# Tuning a minibinder against a Fusarium RanBP2-type protein

The starting design is a helical, 75-residue minibinder that rests its third and fourth helices against a RanBP2-type domain-containing protein from Fusarium.

Target: MSEMEGVVATQAVVAMDITEPDPHESRDENKPAFDIKKPKPTIQIRDNLLYWKCNQTLHDGSVCGSYNELDFKQCKDCKSRRGIGDDGTDAYGTKIAKIVFVNNKNGEELWQYASEE

Starting design: SIEILKQRIQEFLDNKYYQDPEKREYLLEFVQENADEDFRENARNFIAAVREADDAEEIKIYARFFLSILEDEEQ

Folding the sequences together gives this model.
Amino acid sequence: MSEMEGVVATQAVVAMDITEPDPHESRDENKPAFDIKKPKPTIQIRDNLLYWKCNQTLHDGSVCGSYNELDFKQCKDCKSRRGIGDDGTDAYGTKIAKIVFVNNKNGEELWQYASEE
Amino acid sequence: SIEILKQRIQEFLDNKYYQDPEKREYLLEFVQENADEDFRENARNFIAAVREADDAEEIKIYARFFLSILEDEEQ
């Protein structure tokens, strides 16, 4: 038994027997990981969202940067209305959110928070 | 036109196309090509938001919000 010739046919049969080995892995890969959950954008105002920072570019090319109380939608310094791209902060001025959309009909703001509560 | 854009976004939501990366990119290209001057900035912001999203539910939220903006502009 010095030489075997039917090797090619055996190899083809083996390859066909190994079809889709991991269908359940495909289901797992389609789901996002749960260890760190990115917050969903929301109209909800968290308890620690207290101020907003105006990011309007001024006439001289600088950014306004004024901090305003959340209840006031007009920047106290440059008078721009709060909108997309402005930051939400906690009591210490730390950025915790940003506005990603504004509904022009009713003024609702869609906030994206940086982390889960 | 704005009507064609609204129809395409509604189909995207109704058929859950936000779960399919190829369907998402197709919508984004369509939005970029069909955003006229009146809502081009909102379209740009929508495209950026979808590309930054890692979760299909975020994309669904963005698409619903963008659709409501387009419906308001009709008035």

Binder residues F46, Y62, F65 and I69 gather around the target's F101, while I61 lies against target P41 and L110. All structures and binding outcomes here come from computation, not measurement. Each step makes substitutions in the baseline, the best binder so far.

## Step 1: N to M at position 45, F to E at position 65

Q: N45, in helix 3, touches target I84, and F65, in helix 4, covers target F101 and L110. How do methionine and glutamate fare there?

A: Predicted affinity falls, and no reliable pose emerges. Placing a charge against hydrophobic residues is a likely cost, though methionine may contribute.

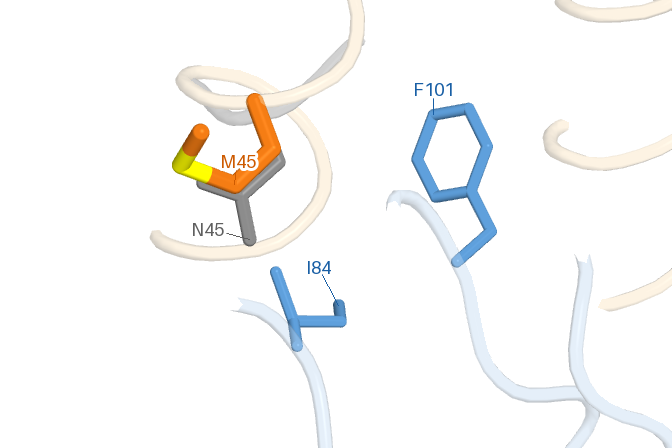
N to M at position 45, overlaid on the earlier pose near target I84 and F101, with the old side chain gray, the new orange and the target blue. Throughout, dashed lines are the polar contacts of just the one model drawn; only those that persist from model to model count as bonds in the text.

## Step 2: E to K at position 22

Q: E22, in helix 2, has no lasting target contact. What does reversing its charge do?

A: Computed binding goes up, making this the baseline. K22 has no steady contact either, but binder N42 gains target N104 and binder F65 gains target E108, while binder I69 loses target F101. The effect seems indirect.

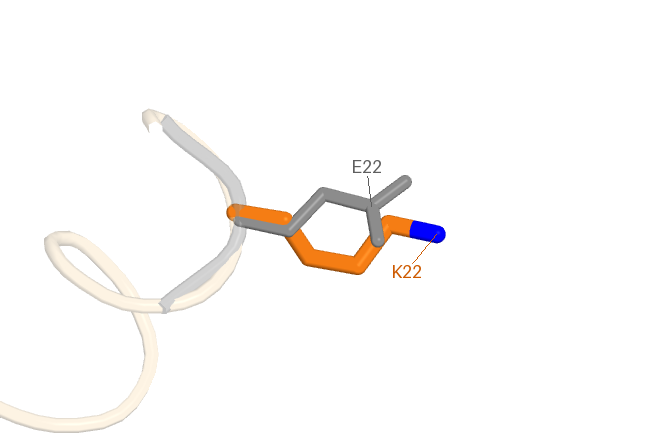
E to K at position 22, with the old binder overlaid on the new pose and no target residue nearby.

## Step 3: E to D at position 58, F to M at position 66

Q: In helix 4, E58 forms a salt bridge with target K38 and a hydrogen bond to Q112, while F66 leans on target F101. What follows from a shorter acid and a flexible chain?

A: The pair is inferior by the score, and its placement is uncertain. Aspartate may fall short of its partners, or methionine may fit F101 less well than a ring.

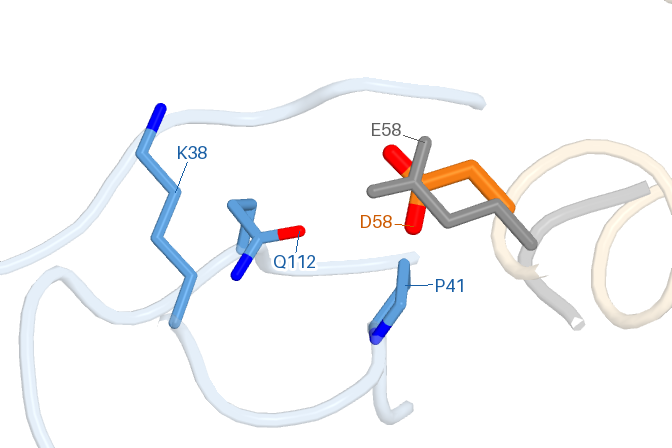
E to D at position 58, with target K38, P41 and Q112.

## Step 4: F to M at position 65

Q: F65 now spans target F101, V102, N103, E108 and L110. Can methionine take its place?

A: The modelled interaction gets much weaker, with no dependable pose. This lone substitution suggests that hydrophobicity is insufficient here and the broad, rigid ring matters.

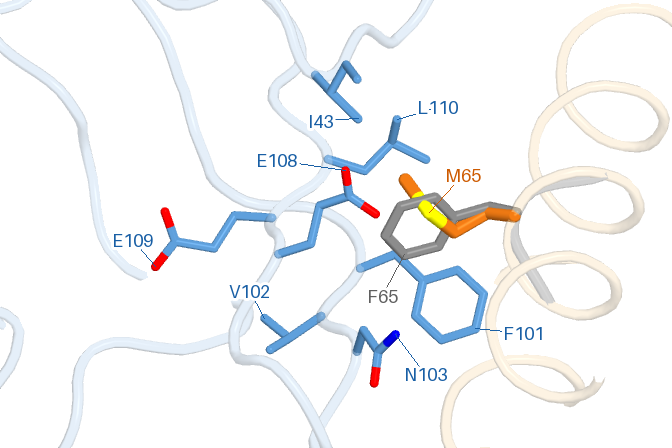
F to M at position 65, overlaid on the earlier pose beside target F101, N103 and L110.

## Step 5: F to Y at position 39, I to Y at position 61

Q: Loop residue F39 touches target K105, and I61 sits against target K40 and P41. What do two tyrosines bring?

A: Predicted affinity falls sharply, and the binder cannot be placed confidently. Tyrosine may crowd position 61, although the added hydroxyl at 39 could also matter.

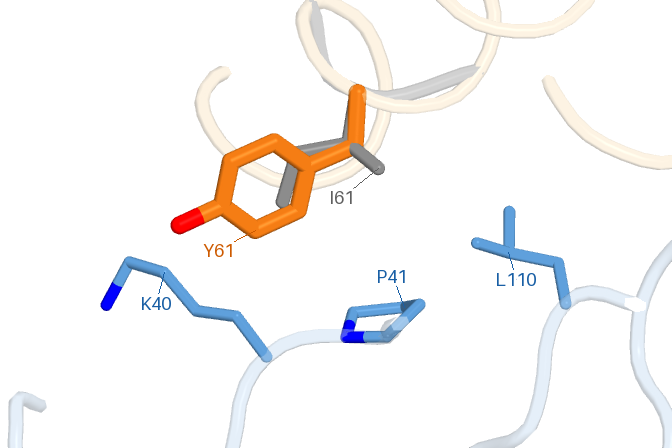
I to Y at position 61, overlaid on the earlier pose near target K40, P41 and L110.

## Step 6: I to K at position 61, D to E at position 72

Q: I61 meets target K40 and P41, while D72, late in helix 4, grazes target N103 and N106. How do lysine and a longer acid compare?

A: The calculation strongly disfavors them and finds no convincing pose. Lysine beside target K40 may bring repulsion and lose isoleucine's compact fit, but neither substitution is tested alone.

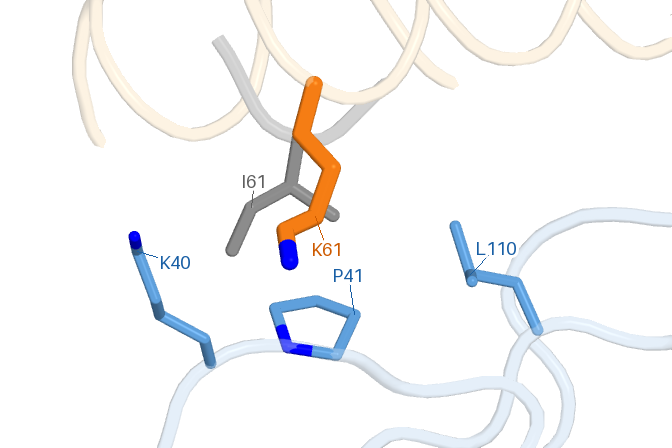
I to K at position 61, with target K40, P41 and L110.

## Step 7: E to N at position 33, N to D at position 42

Q: E33, in helix 2, has no steady partner, while N42, in helix 3, hydrogen-bonds to target N104's side chain and backbone. What if acid and amide trade places?

A: The variant is superior by the score and becomes the baseline. N33 stays clear, and D42 only brushes target F101, N104 and K105. Binder E41 loses its hydrogen bond to N104, but binder D72 gains one to target N103 and binder I69 regains F101. Helix 4 may simply be better seated.

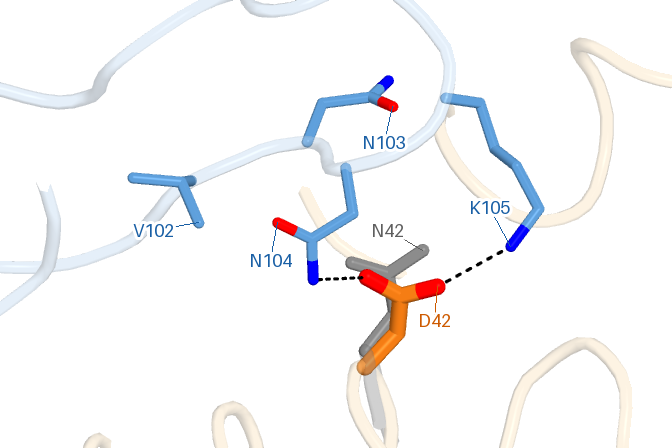
N to D at position 42, with target V102, N103, N104 and K105.

## Step 8: A to V at position 49, F to L at position 65

Q: A49, in helix 3, just reaches target V100, and F65 covers the patch around target F101 and L110. How do two branched side chains perform?

A: Computed binding goes down steeply, leaving the pose unresolved. Given step 4, losing the ring is a plausible cause, and valine's part is unknown.

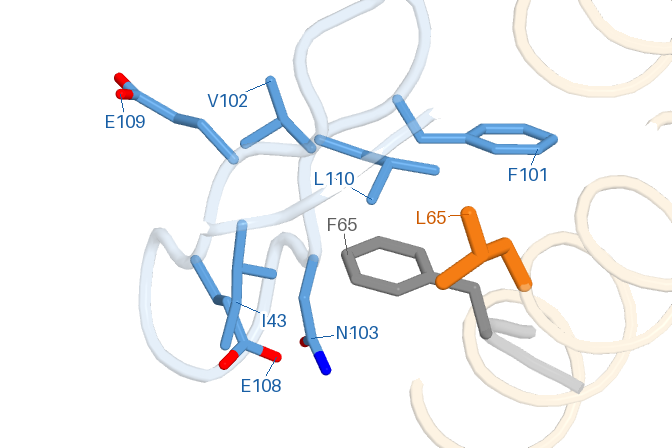
F to L at position 65, with target F101, N103, E108 and L110.

## Step 9: R to Q at position 24, A to L at position 49

Q: R24, in helix 2, holds no steady contact, and A49 only skims target V100. What comes of glutamine and leucine?

A: Predicted affinity rises greatly, and both enter the baseline. Q24 remains uninvolved, while L49 nestles against target V100 and F101. Binder N45 gains a hydrogen bond to V100's backbone, and binder D55 a salt bridge to target K40. Leucine probably fills space that alanine leaves empty, though glutamine may share the credit.

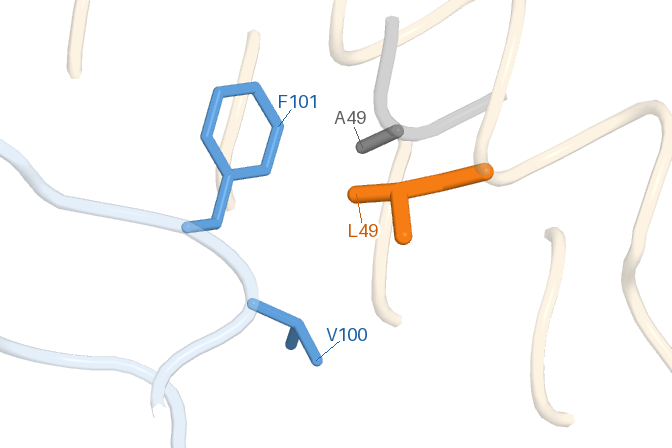
A to L at position 49, with target V100 and F101.

## Step 10: D to K at position 55, F to L at position 65

Q: Loop residue D55 pairs with target K40, and F65's patch now includes target E109. What happens with lysine and leucine?

A: The modelled interaction gets far weaker, and the binder sits differently. K55 has no steady partner, and L65 keeps only target F101 and N103. The lost salt bridge and reduced coverage probably both count.

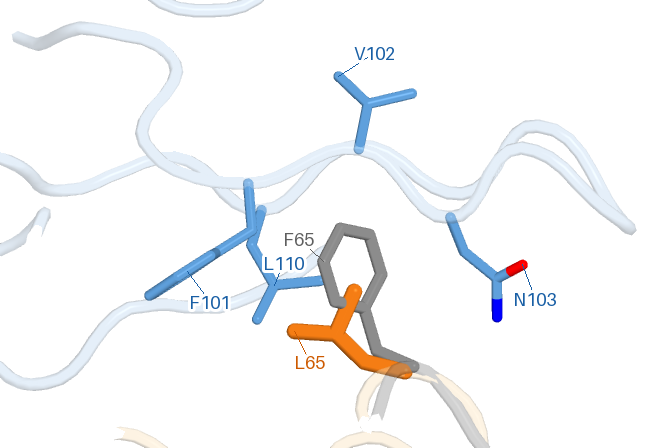
F to L at position 65, with the old binder overlaid on the new pose near target F101, V102, N103 and L110.

## Step 11: I to V at position 59

Q: I59, in helix 4, makes no regular target contact. Does trimming a methyl group matter?

A: Computed binding is about level, so the baseline stands. The pose shifts, but V59 also lacks a steady contact, which may explain the tolerance.

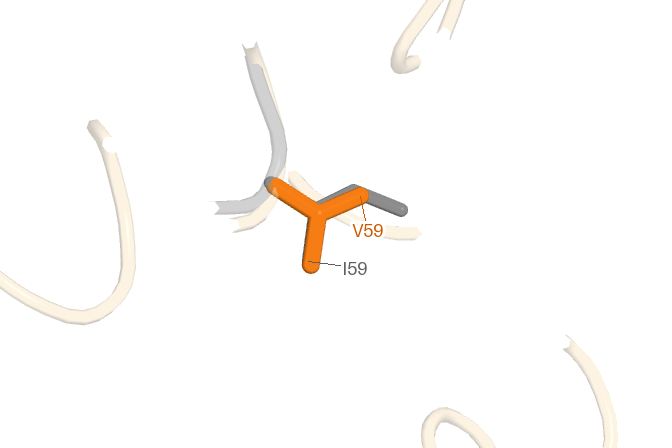
I to V at position 59, with the old binder overlaid on the new pose and no target residue nearby.

## Step 12: D to Y at position 54, F to E at position 66

Q: Loop residue D54 forms a salt bridge with target K38, and F66 rests on target F101. What if acid becomes aromatic and aromatic becomes acid?

A: This variant is far inferior by the score and adopts another pose. Y54 touches target K40, while E66 holds nothing steadily. Giving up both a charge pair and ring packing is the likely cost.

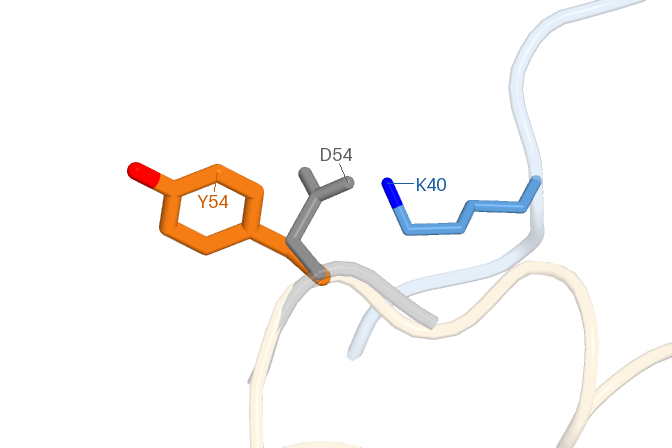
D to Y at position 54, with the old binder overlaid on the new pose near target K40.

## Step 13: S to R at position 68

Q: S68, in helix 4, lightly touches target N103. What does a long, positive side chain do?

A: Predicted affinity hardly moves, and the baseline stays. R68 only grazes target N103, N106 and E108, apparently forming no firm salt bridge.

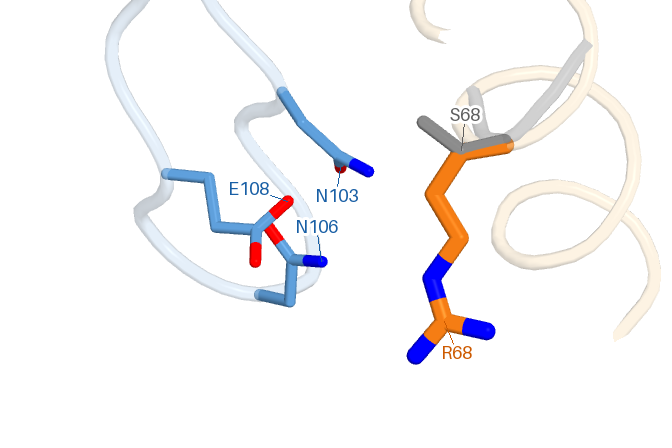
S to R at position 68, with target N103, N106 and E108.

## Step 14: D to V at position 42, F to Y at position 66

Q: D42 skims target F101 and V102, and F66 presses on F101. How are valine and tyrosine received?

A: They are heavily disfavored by the calculation. In a different pose, V42 meets target P32 and Y66 has no lasting contact. A hydroxyl may be unwelcome beside F101, or valine may encourage the relocation.

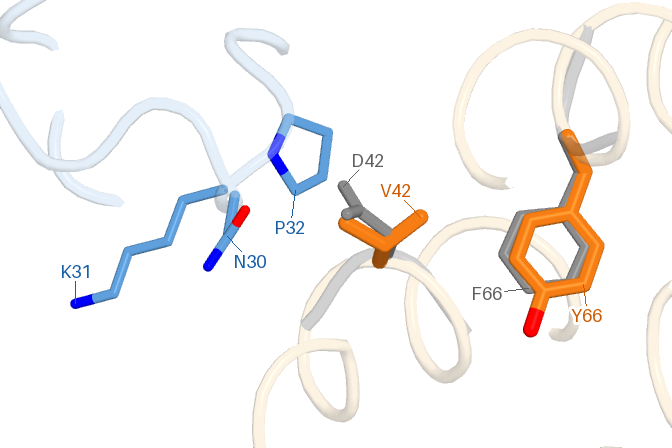
D to V at position 42 and F to Y at position 66, with the old binder overlaid on the new pose near target N30, K31 and P32.

## Step 15: S to T at position 68, D to H at position 72

Q: S68 brushes target N103, while D72 hydrogen-bonds to target N103 and N106 and touches K105. What changes with threonine and histidine?

A: The modelled interaction is about as strong, and neither is kept. H72 retains only K105, but T68 makes a backbone hydrogen bond with N103, and binder F65 reaches target I43. Gains and losses may cancel.

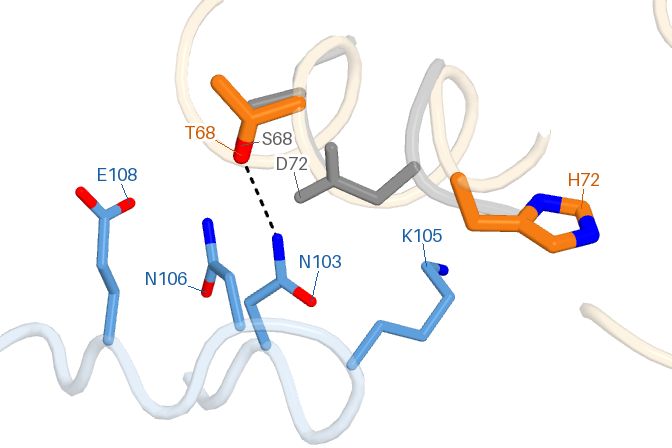
S to T at position 68 and D to H at position 72, with target N103, K105, N106 and E108.

## Step 16: E to Q at position 57, Q to N at position 75

Q: E57, in helix 4, lies against target K40, and terminal Q75 barely reaches target K105. What results from a neutral amide and a shorter tail residue?

A: Computed binding is essentially unchanged, so the baseline remains. Q57 still meets K40, and N75 has no steady contact. The charge at 57 seems dispensable.

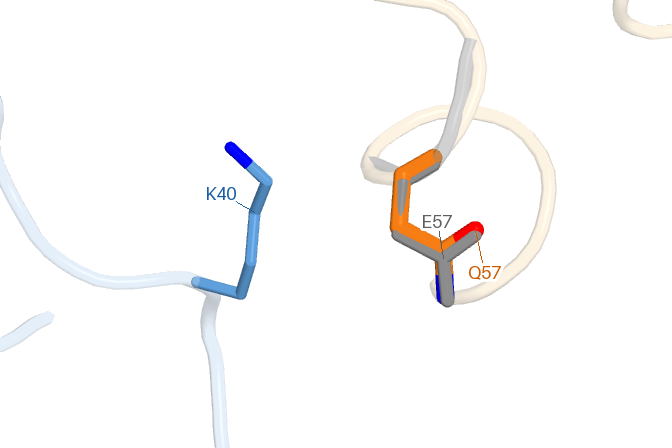
E to Q at position 57, with target K40.

## Step 17: L to F at position 49, I to L at position 69

Q: L49 contacts target V100 and F101, and I69, in helix 4, contacts F101 and N103. How do these hydrophobic exchanges turn out?

A: Predicted affinity falls a long way, with no trustworthy pose. Phenylalanine may overfill the space at 49, or leucine's different branching may fit poorly at 69.

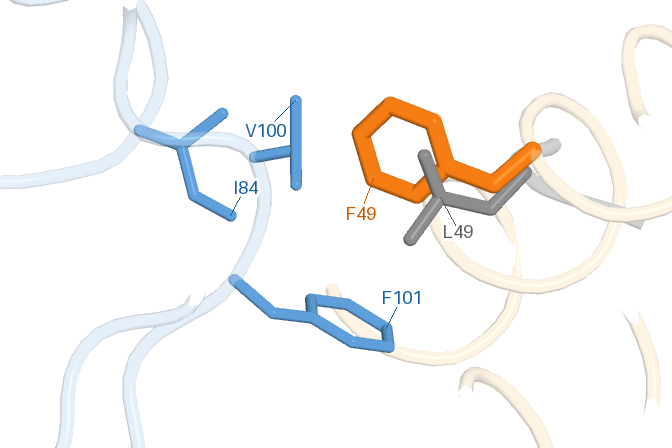
L to F at position 49, with target I84, V100 and F101.

## What this target wants

The best design comes from step 9 and is far superior to the start by the score, with a confidently predicted interface. It carries K22, Q24, N33, D42 and L49.

Final design: SIEILKQRIQEFLDNKYYQDPKKQEYLLEFVQNNADEDFREDARNFIALVREADDAEEIKIYARFFLSILEDEEQ

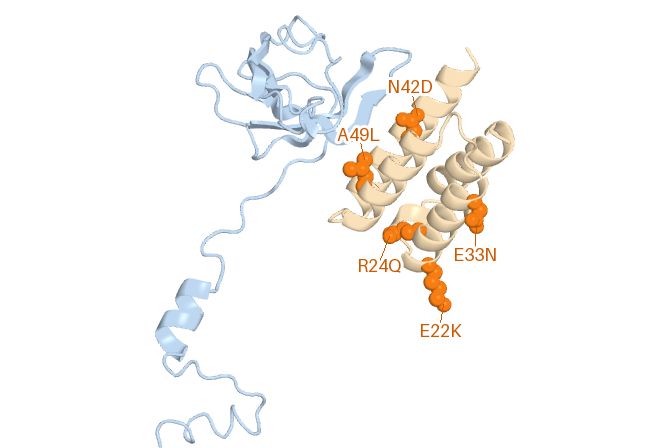
The final complex, with the target pale blue, the binder pale orange and side chains that differ from the start as orange spheres.

The predictions favor a close hydrophobic fit around target V100, F101 and L110. Phenylalanine at binder position 65 has the clearest support. The favored design surrounds target F101 with F46, L49, F66 and I69, and sets I61 and Y62 against target P41 and L110. Evidence for 49, 61, 66 and 69 comes only from paired substitutions, and 46 and 62 are never varied.

Around that core, the calculations favor acids at binder positions 54, 55 and 58 facing target K38 and K40, and an asparagine at 45 bonding to the backbone of target V100. Binder positions 57, 59, 68, 72 and 75 appear more forgiving. The predictions argue against replacing the ring at 65 and, less directly, against charges in the hydrophobic patch, bulky rings at 49 or 61, and removing the acids that pair with the target's lysines.